Scientist: How does a small helical protein grip a site made largely of loops, where greasy and aromatic side chains sit among charges and exposed backbone? The target is a DUF3795 domain-containing protein, and the minibinder has 81 residues.

Target: MEKSDIIDSIACCGLICRLCHLAGDCDGCRNTASKCSNHSDHWGGCYQRKCCRGRGIKGCWECGDFPCDKEMFDVTTHDLKIRACVRCIKEDGPERFVEYVLGNEKNGIRYGFRKDYDGLGSEEEVLRLLRIGKKNQ

Starting design: GDRPMTEEEAAEEFRRLFRAHFRRHPRELRRMSEEELREFARRKAGYILFPYRSYGLARIERERAEEIAFAVLRRVLEEAR

Computed backbone of the complex, before any changes:
Amino acid sequence: MEKSDIIDSIACCGLICRLCHLAGDCDGCRNTASKCSNHSDHWGGCYQRKCCRGRGIKGCWECGDFPCDKEMFDVTTHDLKIRACVRCIKEDGPERFVEYVLGNEKNGIRYGFRKDYDGLGSEEEVLRLLRIGKKNQ
Amino acid sequence: GDRPMTEEEAAEEFRRLFRAHFRRHPRELRRMSEEELREFARRKAGYILFPYRSYGLARIERERAEEIAFAVLRRVLEEAR
């Protein structure tokens, strides 16, 4: 498993498709047939993916209008995690973002849905967990 | 533990998040027509339930989930009057 493959799998919304529970059955957000956008929660298309493709950008971290309150970014089940991921990529870069997530996994800070990045009180708390990562220092 | 959420549990999740949305954007929803509110609820139902659906924790049919979400949204707005 190469870090570059994980970096290249970052979705338009900032989540990491290679680390998604659907990874074995999904080509990822930036490919033609994405399970998230074609068979998912918005019933025929992901707004963020459609927006990024229409603007010709790789993801929301390249958008001049971010921070953005459209669709998945505004009061949804894990909006704080997703917004923090985009912000982390924008401020620290995609390579550093992936390094944070992988390093945190080694330290027992789990990436998946309703794991350690979900249930926090703010976007800032998620971003701090990404960047600092270690429990108890 | 691992059973799919009931319609009642989905309604409670919609209620929690629509109340949070109203507190964050108190005038946005009040300006919407009935048709706009229905569309808002439809889109939000999808984004709210997707993580649960992707883990097999929500199996409620799309149109039914949208109906539940709209009913909950209207109630949240009525309670806020």
């Amino acid at each position: 498993m190469e870090k570059s493959d994980i970096i290249d799998s970052i979705a338009c919304c900032g989540l990491i498709c290679r680390l998604c529970h659907l990874a074995g059955d999904c080509d990822g957000c930036r490919n033609t047939a994405s399970k998230c956008s074609n068979h998912s929660d918005h019933w025929g298309g992901c707004y963020q993916r459609k927006c990024c493709r229409g603007r010709g950008i790789k993801g929301c971290w390249e958008c001049g209008d971010f921070p953005c309150d459209k669709e998945m970014f505004d009061v949804t089940t894990h909006d704080l995690k997703i917004r923090a991921c985009v912000r982390c990529i924008k401020e620290d870069g995609p390579e550093r973002f992936v390094e944070y997530v992988l390093g945190n996994e080694k330290n027992g800070i789990r990436y998946g849905f309703r794991k350690d990045y979900d249930g926090l009180g703010s976007e800032e708390e998620v971003l701090r967990l990404l960047r600092i990562g270690k429990k108890n220092q | 533990g691992d059973r799919p959420m009931t319609e009642e549990e989905a309604a409670e999740e919609f209620r929690r998040l629509f109340r949070a949305h109203f507190r964050r954007h108190p005038r946005e929803l009040r300006r919407m027509s009935e048709e706009e509110l229905r569309e808002f609820a439809r889109r939000k139902a999808g984004y709210i339930l997707f993580p649960y659906r992707s883990y097999g924790l929500a199996r409620i049919e799309r149109e039914r989930a949208e109906e539940i979400a709209f009913a909950v949204l209207r109630r949240v707005l009525e309670e806020a009057r």

Colleague: Every structure and outcome here is a model's prediction, untested by experiment. The binder's first helix lies against target V75 and T76, its third runs past target E71, T77, F113 and H21, and its fourth meets target W43. Each trial swaps binder residues and is compared with the working design, the best so far.

Scientist: What does L17P do in the first helix?

Colleague: It ranks about the same, so leucine stays. Proline still touches target V75 and T76, but the binder shifts, gaining hydrogen bonds to target D74 and T77 while losing a backbone bond to T77 and some packing. Those changes may cancel.

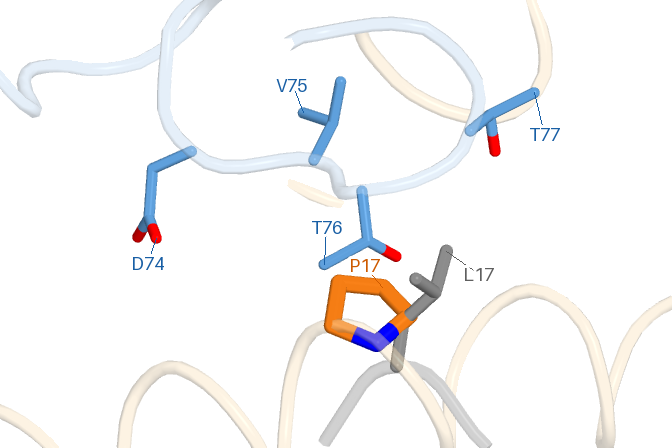
L17P beside target V75 and T76, with the old side chain gray, the new one orange and target residues blue. Dashes in these pictures mark polar contacts in a single prediction; the description keeps to bonds found in a majority of the models.

Scientist: What about F50W in the third helix?

Colleague: That ranks higher and becomes the working design. Phenylalanine lay against target C36 and S40, whereas tryptophan reaches target L22, K35, C36 and H39. The larger ring probably covers this patch more fully. Binder Y55 also gains a hydrogen bond to target H21.

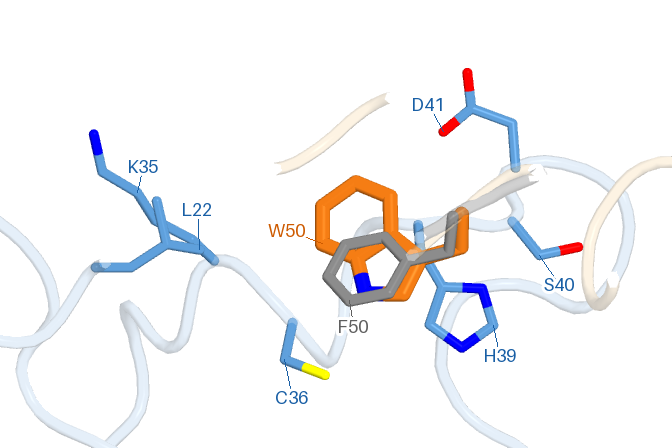
F50W with target L22, K35, C36, H39 and S40.

Scientist: And I48D, in the same helix?

Colleague: It is computed to be unfavorable. The backbone hydrogen bond to target T77 survives, and binder K44 gains one to the target V75 backbone. Placing a charge here may be costly, but the contacts don't show why.

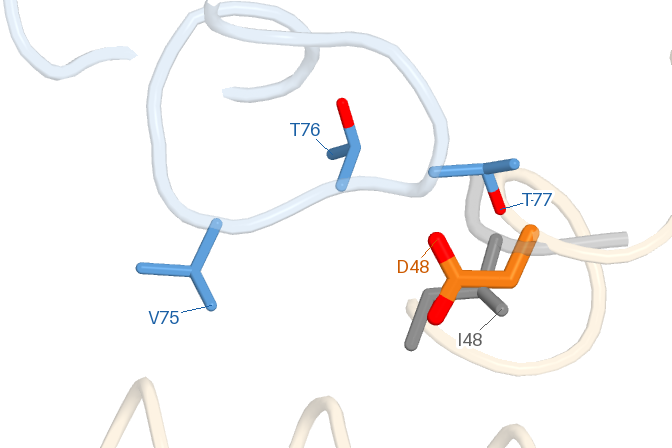
I48D near target V75, T76 and T77.

Scientist: How do K44R, Y47S and W50F fare together?

Colleague: They rank far lower, and the model can't place the binder reliably. Binder K44 had bonded to the target D74 backbone, and binder Y47 had rested on target H39, E71 and M72. Shrinking both aromatics plausibly removes too much surface, though no swap is isolated.

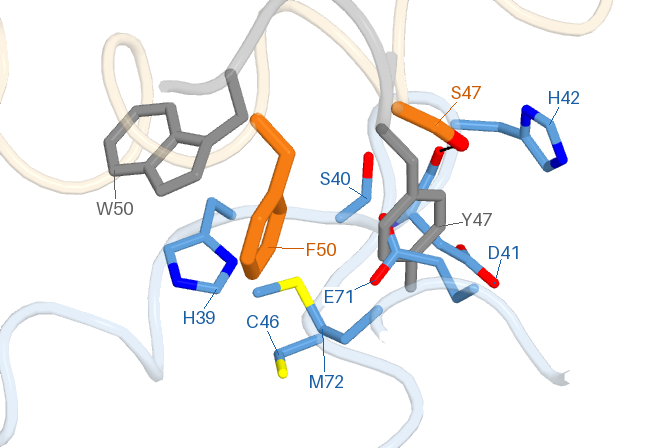
Y47S and W50F near target H39, E71 and M72.

Scientist: Suppose we combine I48E, S54L and Y55N.

Colleague: That is expected to reduce affinity sharply. Glutamate bonds to target T77, and asparagine still contacts target H21 and F113. Leucine, however, trades serine's hydrogen bonds to target H21 for packing on target L22 and H39, and binder P51 and Y52 slip off target T77. Any of these losses could matter.

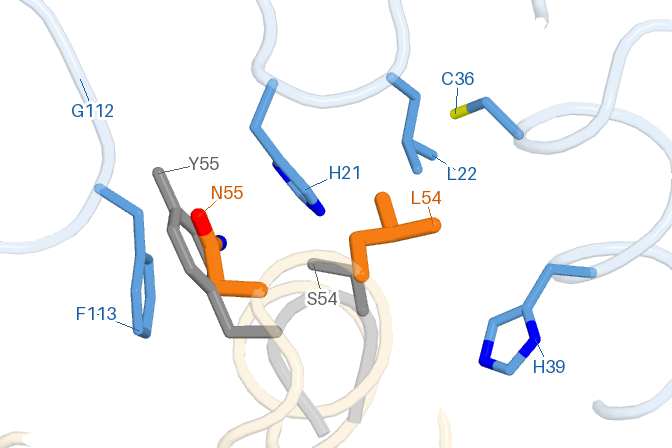
Y55N and S54L near target H21, L22, H39 and F113.

Scientist: What happens with L17Y, H21Y and E39T?

Colleague: The variant is far less likely to bind, by the model, with no dependable pose. Binder L17 and H21 both rested on target V75, while binder E39 had no lasting contact. Two tyrosines may crowd that loop.

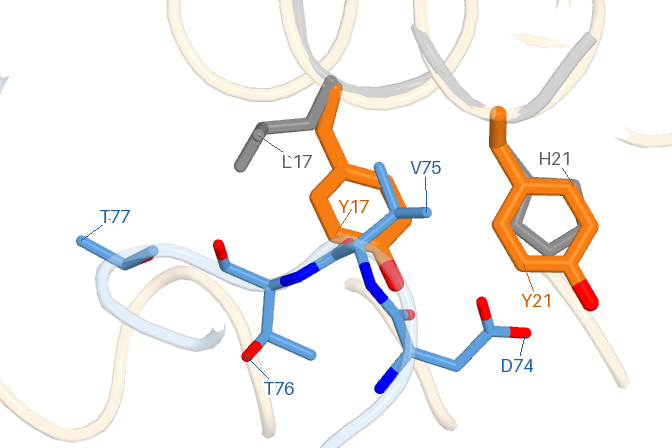
L17Y and H21Y, laid onto the earlier pose, near target D74, V75 and T76.

Scientist: And L17K with R43L and Y55N?

Colleague: Far inferior by the score, and the placement is uncertain. Lysine brings charge to a leucine contact with target V75 and T76, leucine cannot make arginine's salt bridge to target E71, and asparagine removes the ring against target H21 and F113. Their effects can't be separated.

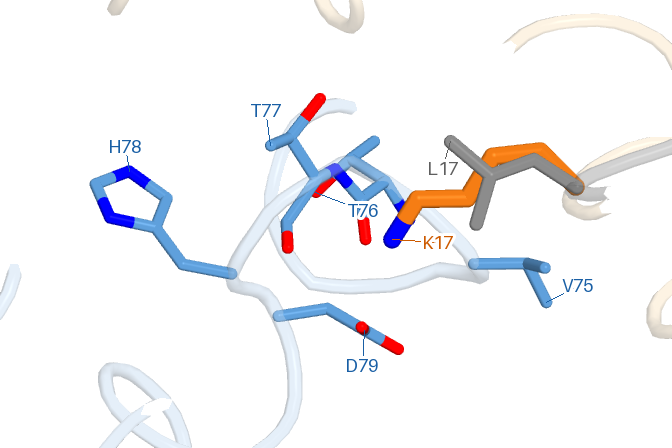
L17K, laid onto the earlier pose, near target V75, T76 and T77.

Scientist: What does I48V do alone?

Colleague: It ranks far lower. Valine is only a carbon smaller and keeps the backbone bond to target T77, yet the binder shifts and its R24 moves away from target R83. The contacts don't explain so large a drop.

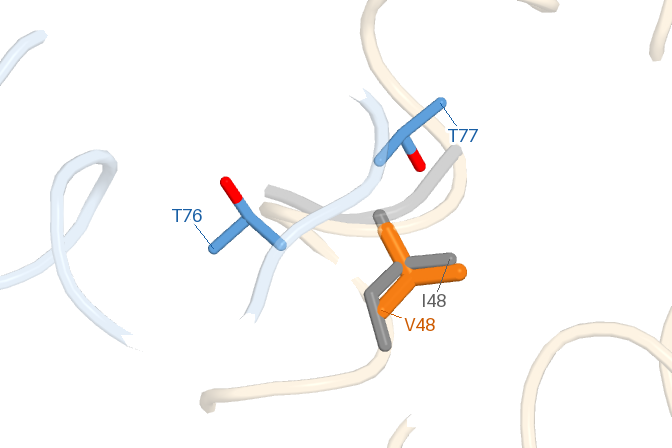
I48V beside target T76 and T77.

Scientist: How about E39N, P51V and S54L?

Colleague: Together they are computed to be strongly unfavorable. Binder position 39 still makes no lasting contact. Proline touched target T77, H78 and F113, but valine keeps only F113, and leucine exchanges the bonds to target H21 for contact with target L22. The binder moves, pulling its L17 off target V75 and T76, and a new salt bridge to target D79 apparently can't compensate.

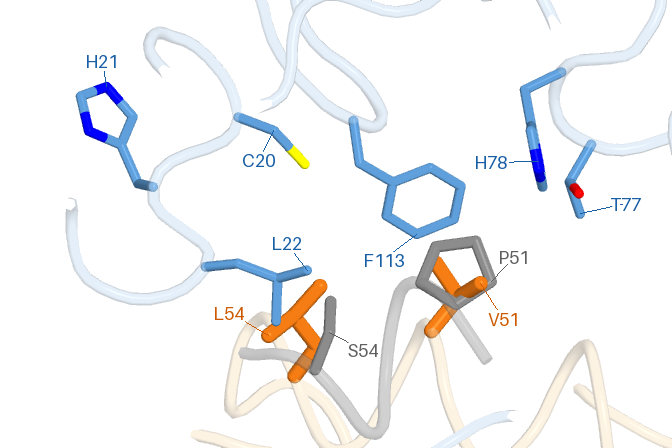
P51V and S54L near target H21, L22, T77, H78 and F113.

Scientist: What comes of E13P, P51I and Y52H?

Colleague: A large reduction in affinity is expected. Binder position 13 loses its faint touch on target T77, and isoleucine at 51 holds only target F113. Tyrosine had covered target T77, F113 and R114, whereas histidine merely grazes R114. Thinner packing there is a plausible cause.

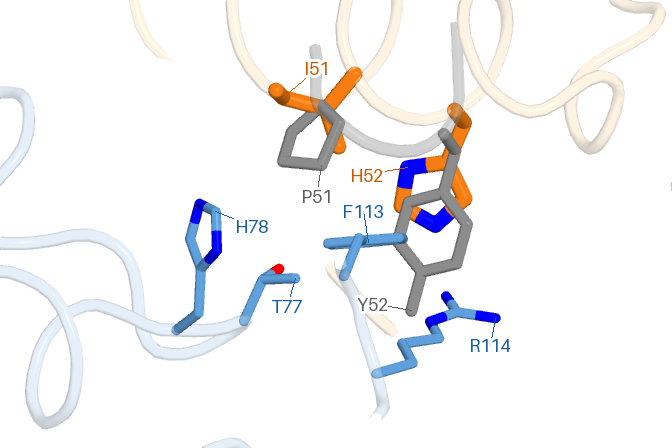
P51I and Y52H near target T77, H78, F113 and R114.

Scientist: What about Y47F, which removes just a hydroxyl?

Colleague: It ranks lower. The ring stays on target E71 and M72 but loses target H39 and the hydrogen bond to the backbone of the target's own Y47. Binder P51 also leaves target T77. The hydroxyl probably helps seat the ring.

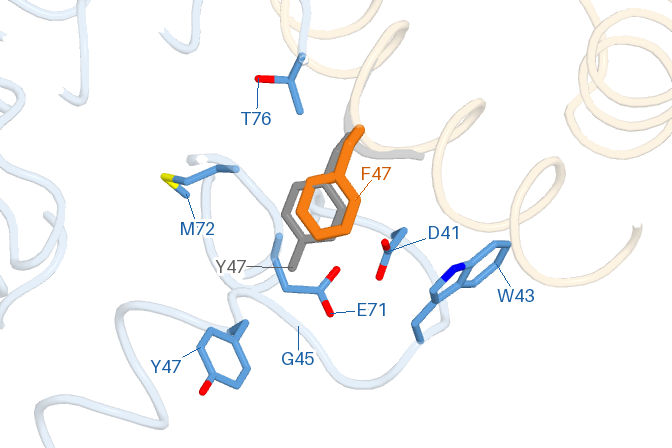
Y47F near target Y47, E71 and M72.

Scientist: And H21L, in the binder's first helix?

Colleague: By the model, binding is much less likely, and no convincing pose emerges. Histidine lay on target V75, which might seem to suit leucine. But target D74 is adjacent, so a flat, polar ring may fit this spot better.

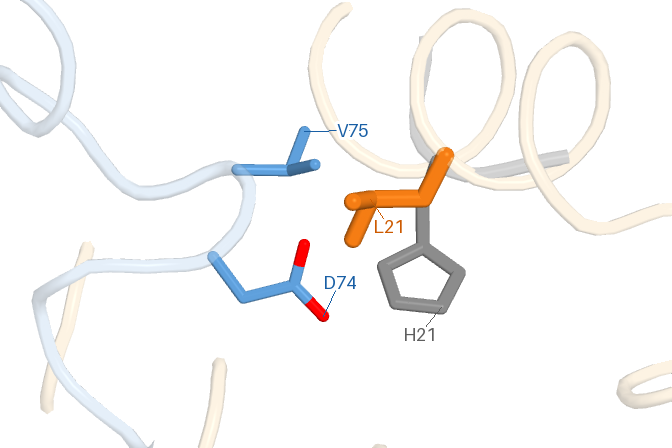
H21L, laid onto the earlier pose, beside target D74 and V75.

Scientist: What do R43L, I48H and P51Q give?

Colleague: A far lower rank, without a trustworthy complex. They remove the arginine paired with target E71, alter the residue whose backbone bonds to target T77, and replace the proline against target T77, H78 and F113. No single swap can be blamed.

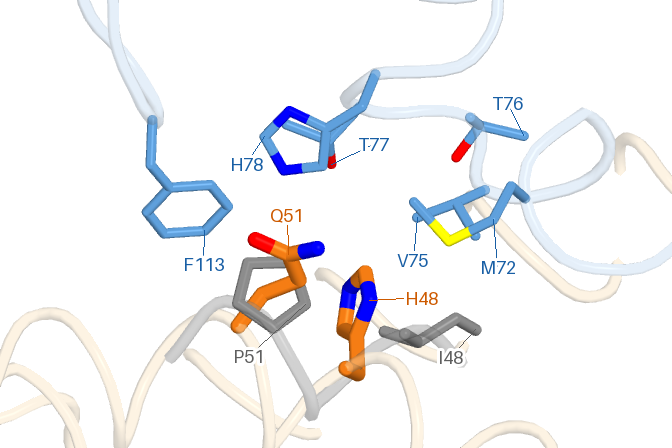
P51Q and I48H near target T77, H78 and F113.

Scientist: Binder R24 sits near another positive charge, target R83. What does R24Y do?

Colleague: It is far inferior by the score, and the model loses confidence in the pose. Removing a like charge should ease repulsion, so the contacts offer no explanation. Proximity alone evidently doesn't make an arginine dispensable.

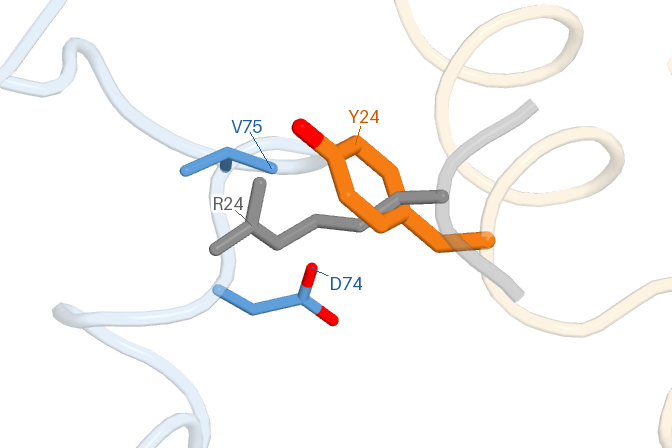
R24Y near target D74 and V75.

Scientist: How does the design take E13N, R42Y and R43E?

Colleague: The combination is computed to be very unfavorable, with no settled pose. Binder E13 only brushed target T77, and binder R42 had no regular partner. That makes R43E the likeliest suspect, since it turns the attraction to target E71 into potential repulsion, but it isn't tested alone.

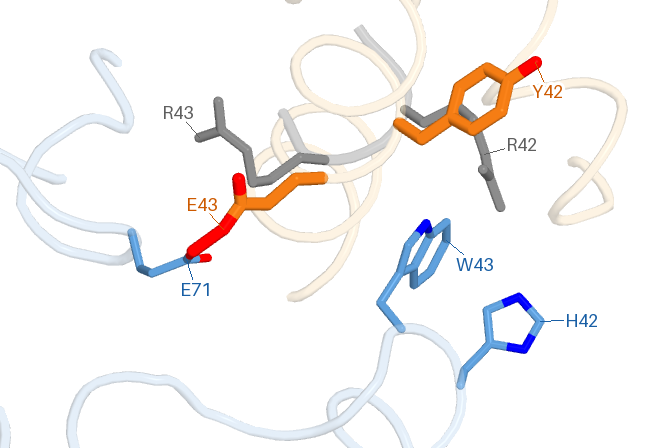
R43E and R42Y near target H42, W43 and E71.

Scientist: What about R23E, I48T and Y52W?

Colleague: These are expected to enhance affinity, and all three join W50 in the working design. Tryptophan keeps tyrosine's packing on target T77, F113 and R114 and adds a hydrogen bond to T77. Threonine loses the backbone bond and only skims target T76 and T77, while binder position 23 stays out of contact. Binder E13 now bonds to target T77, and binder R43 to the backbone of target W43 and G45, although binder Y47 loses its backbone partner. The indole is an appealing explanation, but credit belongs to the set.

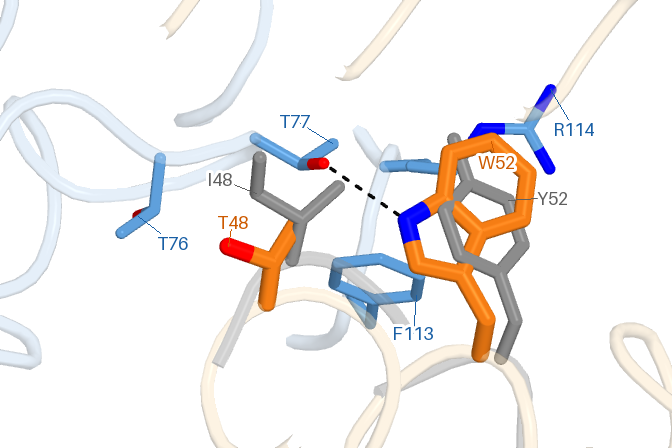
Y52W and I48T near target T76, T77, F113 and R114.

Scientist: And D2S, H21R and E66K on that design?

Colleague: They rank far lower. Serine drops a marginal contact with target R114. Binder H21, by now hydrogen-bonded to target D74, becomes an arginine that forms a salt bridge there. Lysine touches target W43 but lacks glutamate's hydrogen bond, and binder W52 loses its bond to target T77. The new charge pair seemingly doesn't repay the losses.

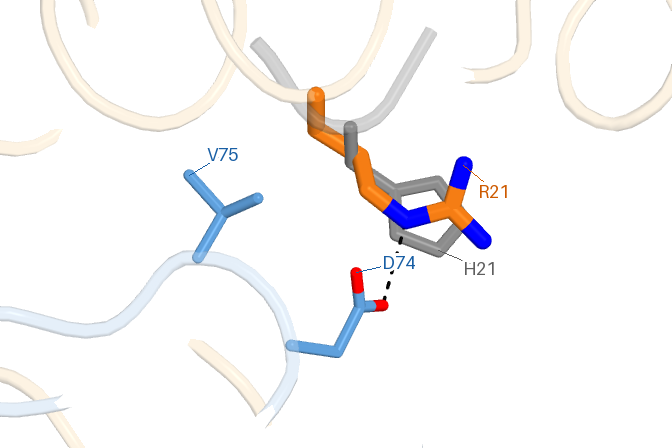
H21R beside target D74 and V75.

Scientist: What does R43Y do by itself?

Colleague: It makes binding far less likely, by the model, and leaves the pose unresolved. Arginine paired with target E71 while bonding to the backbone of target W43 and G45. Tyrosine has neither the charge nor the multiple donors, which may also explain why the combinations with leucine or glutamate here fared poorly.

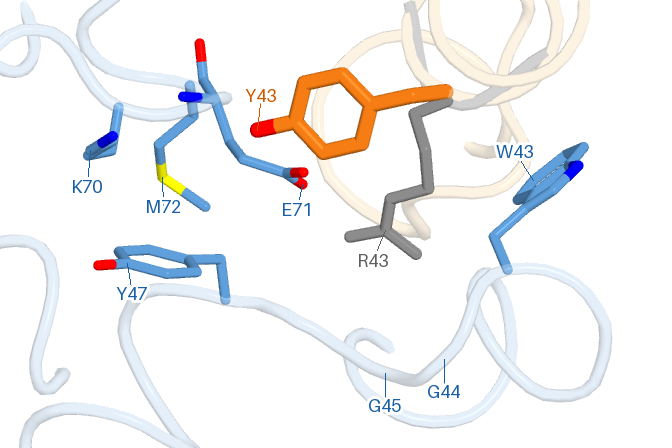
R43Y, laid onto the earlier pose, near target W43, G45 and E71.

Scientist: And W52E, next to target R114?

Colleague: It is expected to reduce affinity greatly. Glutamate forms a salt bridge with target R114 and still touches target F113, but gives up both packing and hydrogen bonding at target T77. Binder R43 loses its backbone partners too. A broad ring appears to be worth more here than a complementary charge.

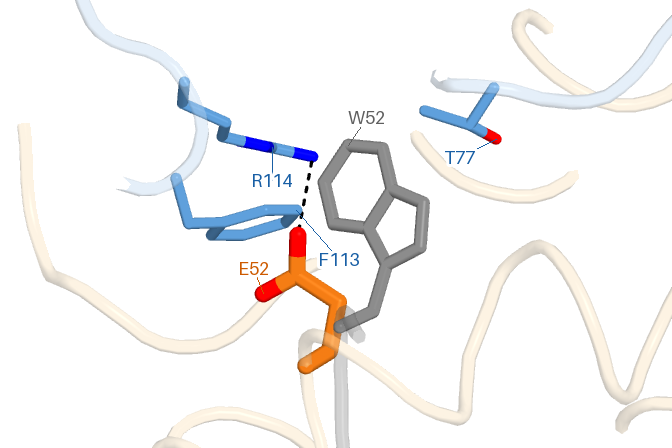
W52E with target T77, F113 and R114.

Scientist: Which design comes out best overall?

Colleague: The one carrying R23E, I48T, F50W and Y52W. It ranks far higher than the start, and its interface is confidently predicted.

Final design: GDRPMTEEEAAEEFRRLFRAHFERHPRELRRMSEEELREFARRKAGYTLWPWRSYGLARIERERAEEIAFAVLRRVLEEAR

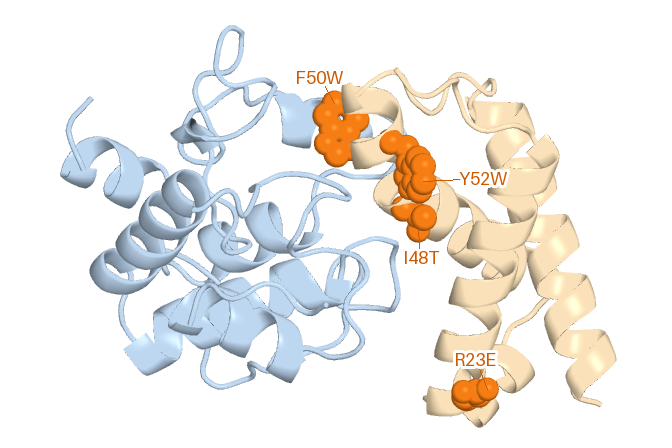
The final complex, with the target pale blue, the binder pale orange and side chains that differ from the start as orange spheres.

Scientist: So what does this target want from a binder?

Colleague: The predictions favor a third helix rich in aromatics: tryptophan at binder position 50 against target L22, K35, C36 and H39, tryptophan at 52 across target T77, F113 and R114, and tyrosine at 47 beside target E71. They also favor arginine at binder 43, for target E71 and nearby backbone, and histidine at binder 21, by target D74.

With evidence only from combined swaps, they favor keeping binder P51 against target H78 and F113, binder S54 and Y55 bonded to target H21, binder K44 by target D74, and binder E66 bonded to target W43. Binder position 17 packs on target V75 and T76 as either leucine or proline.

They disfavor shrinking the aromatics, trading a ring for a salt bridge, or replacing binder R24 with tyrosine just because a like charge is near. Binder position 48 calls for caution: aspartate and valine both rank below isoleucine, and threonine is supported only alongside its companion swaps.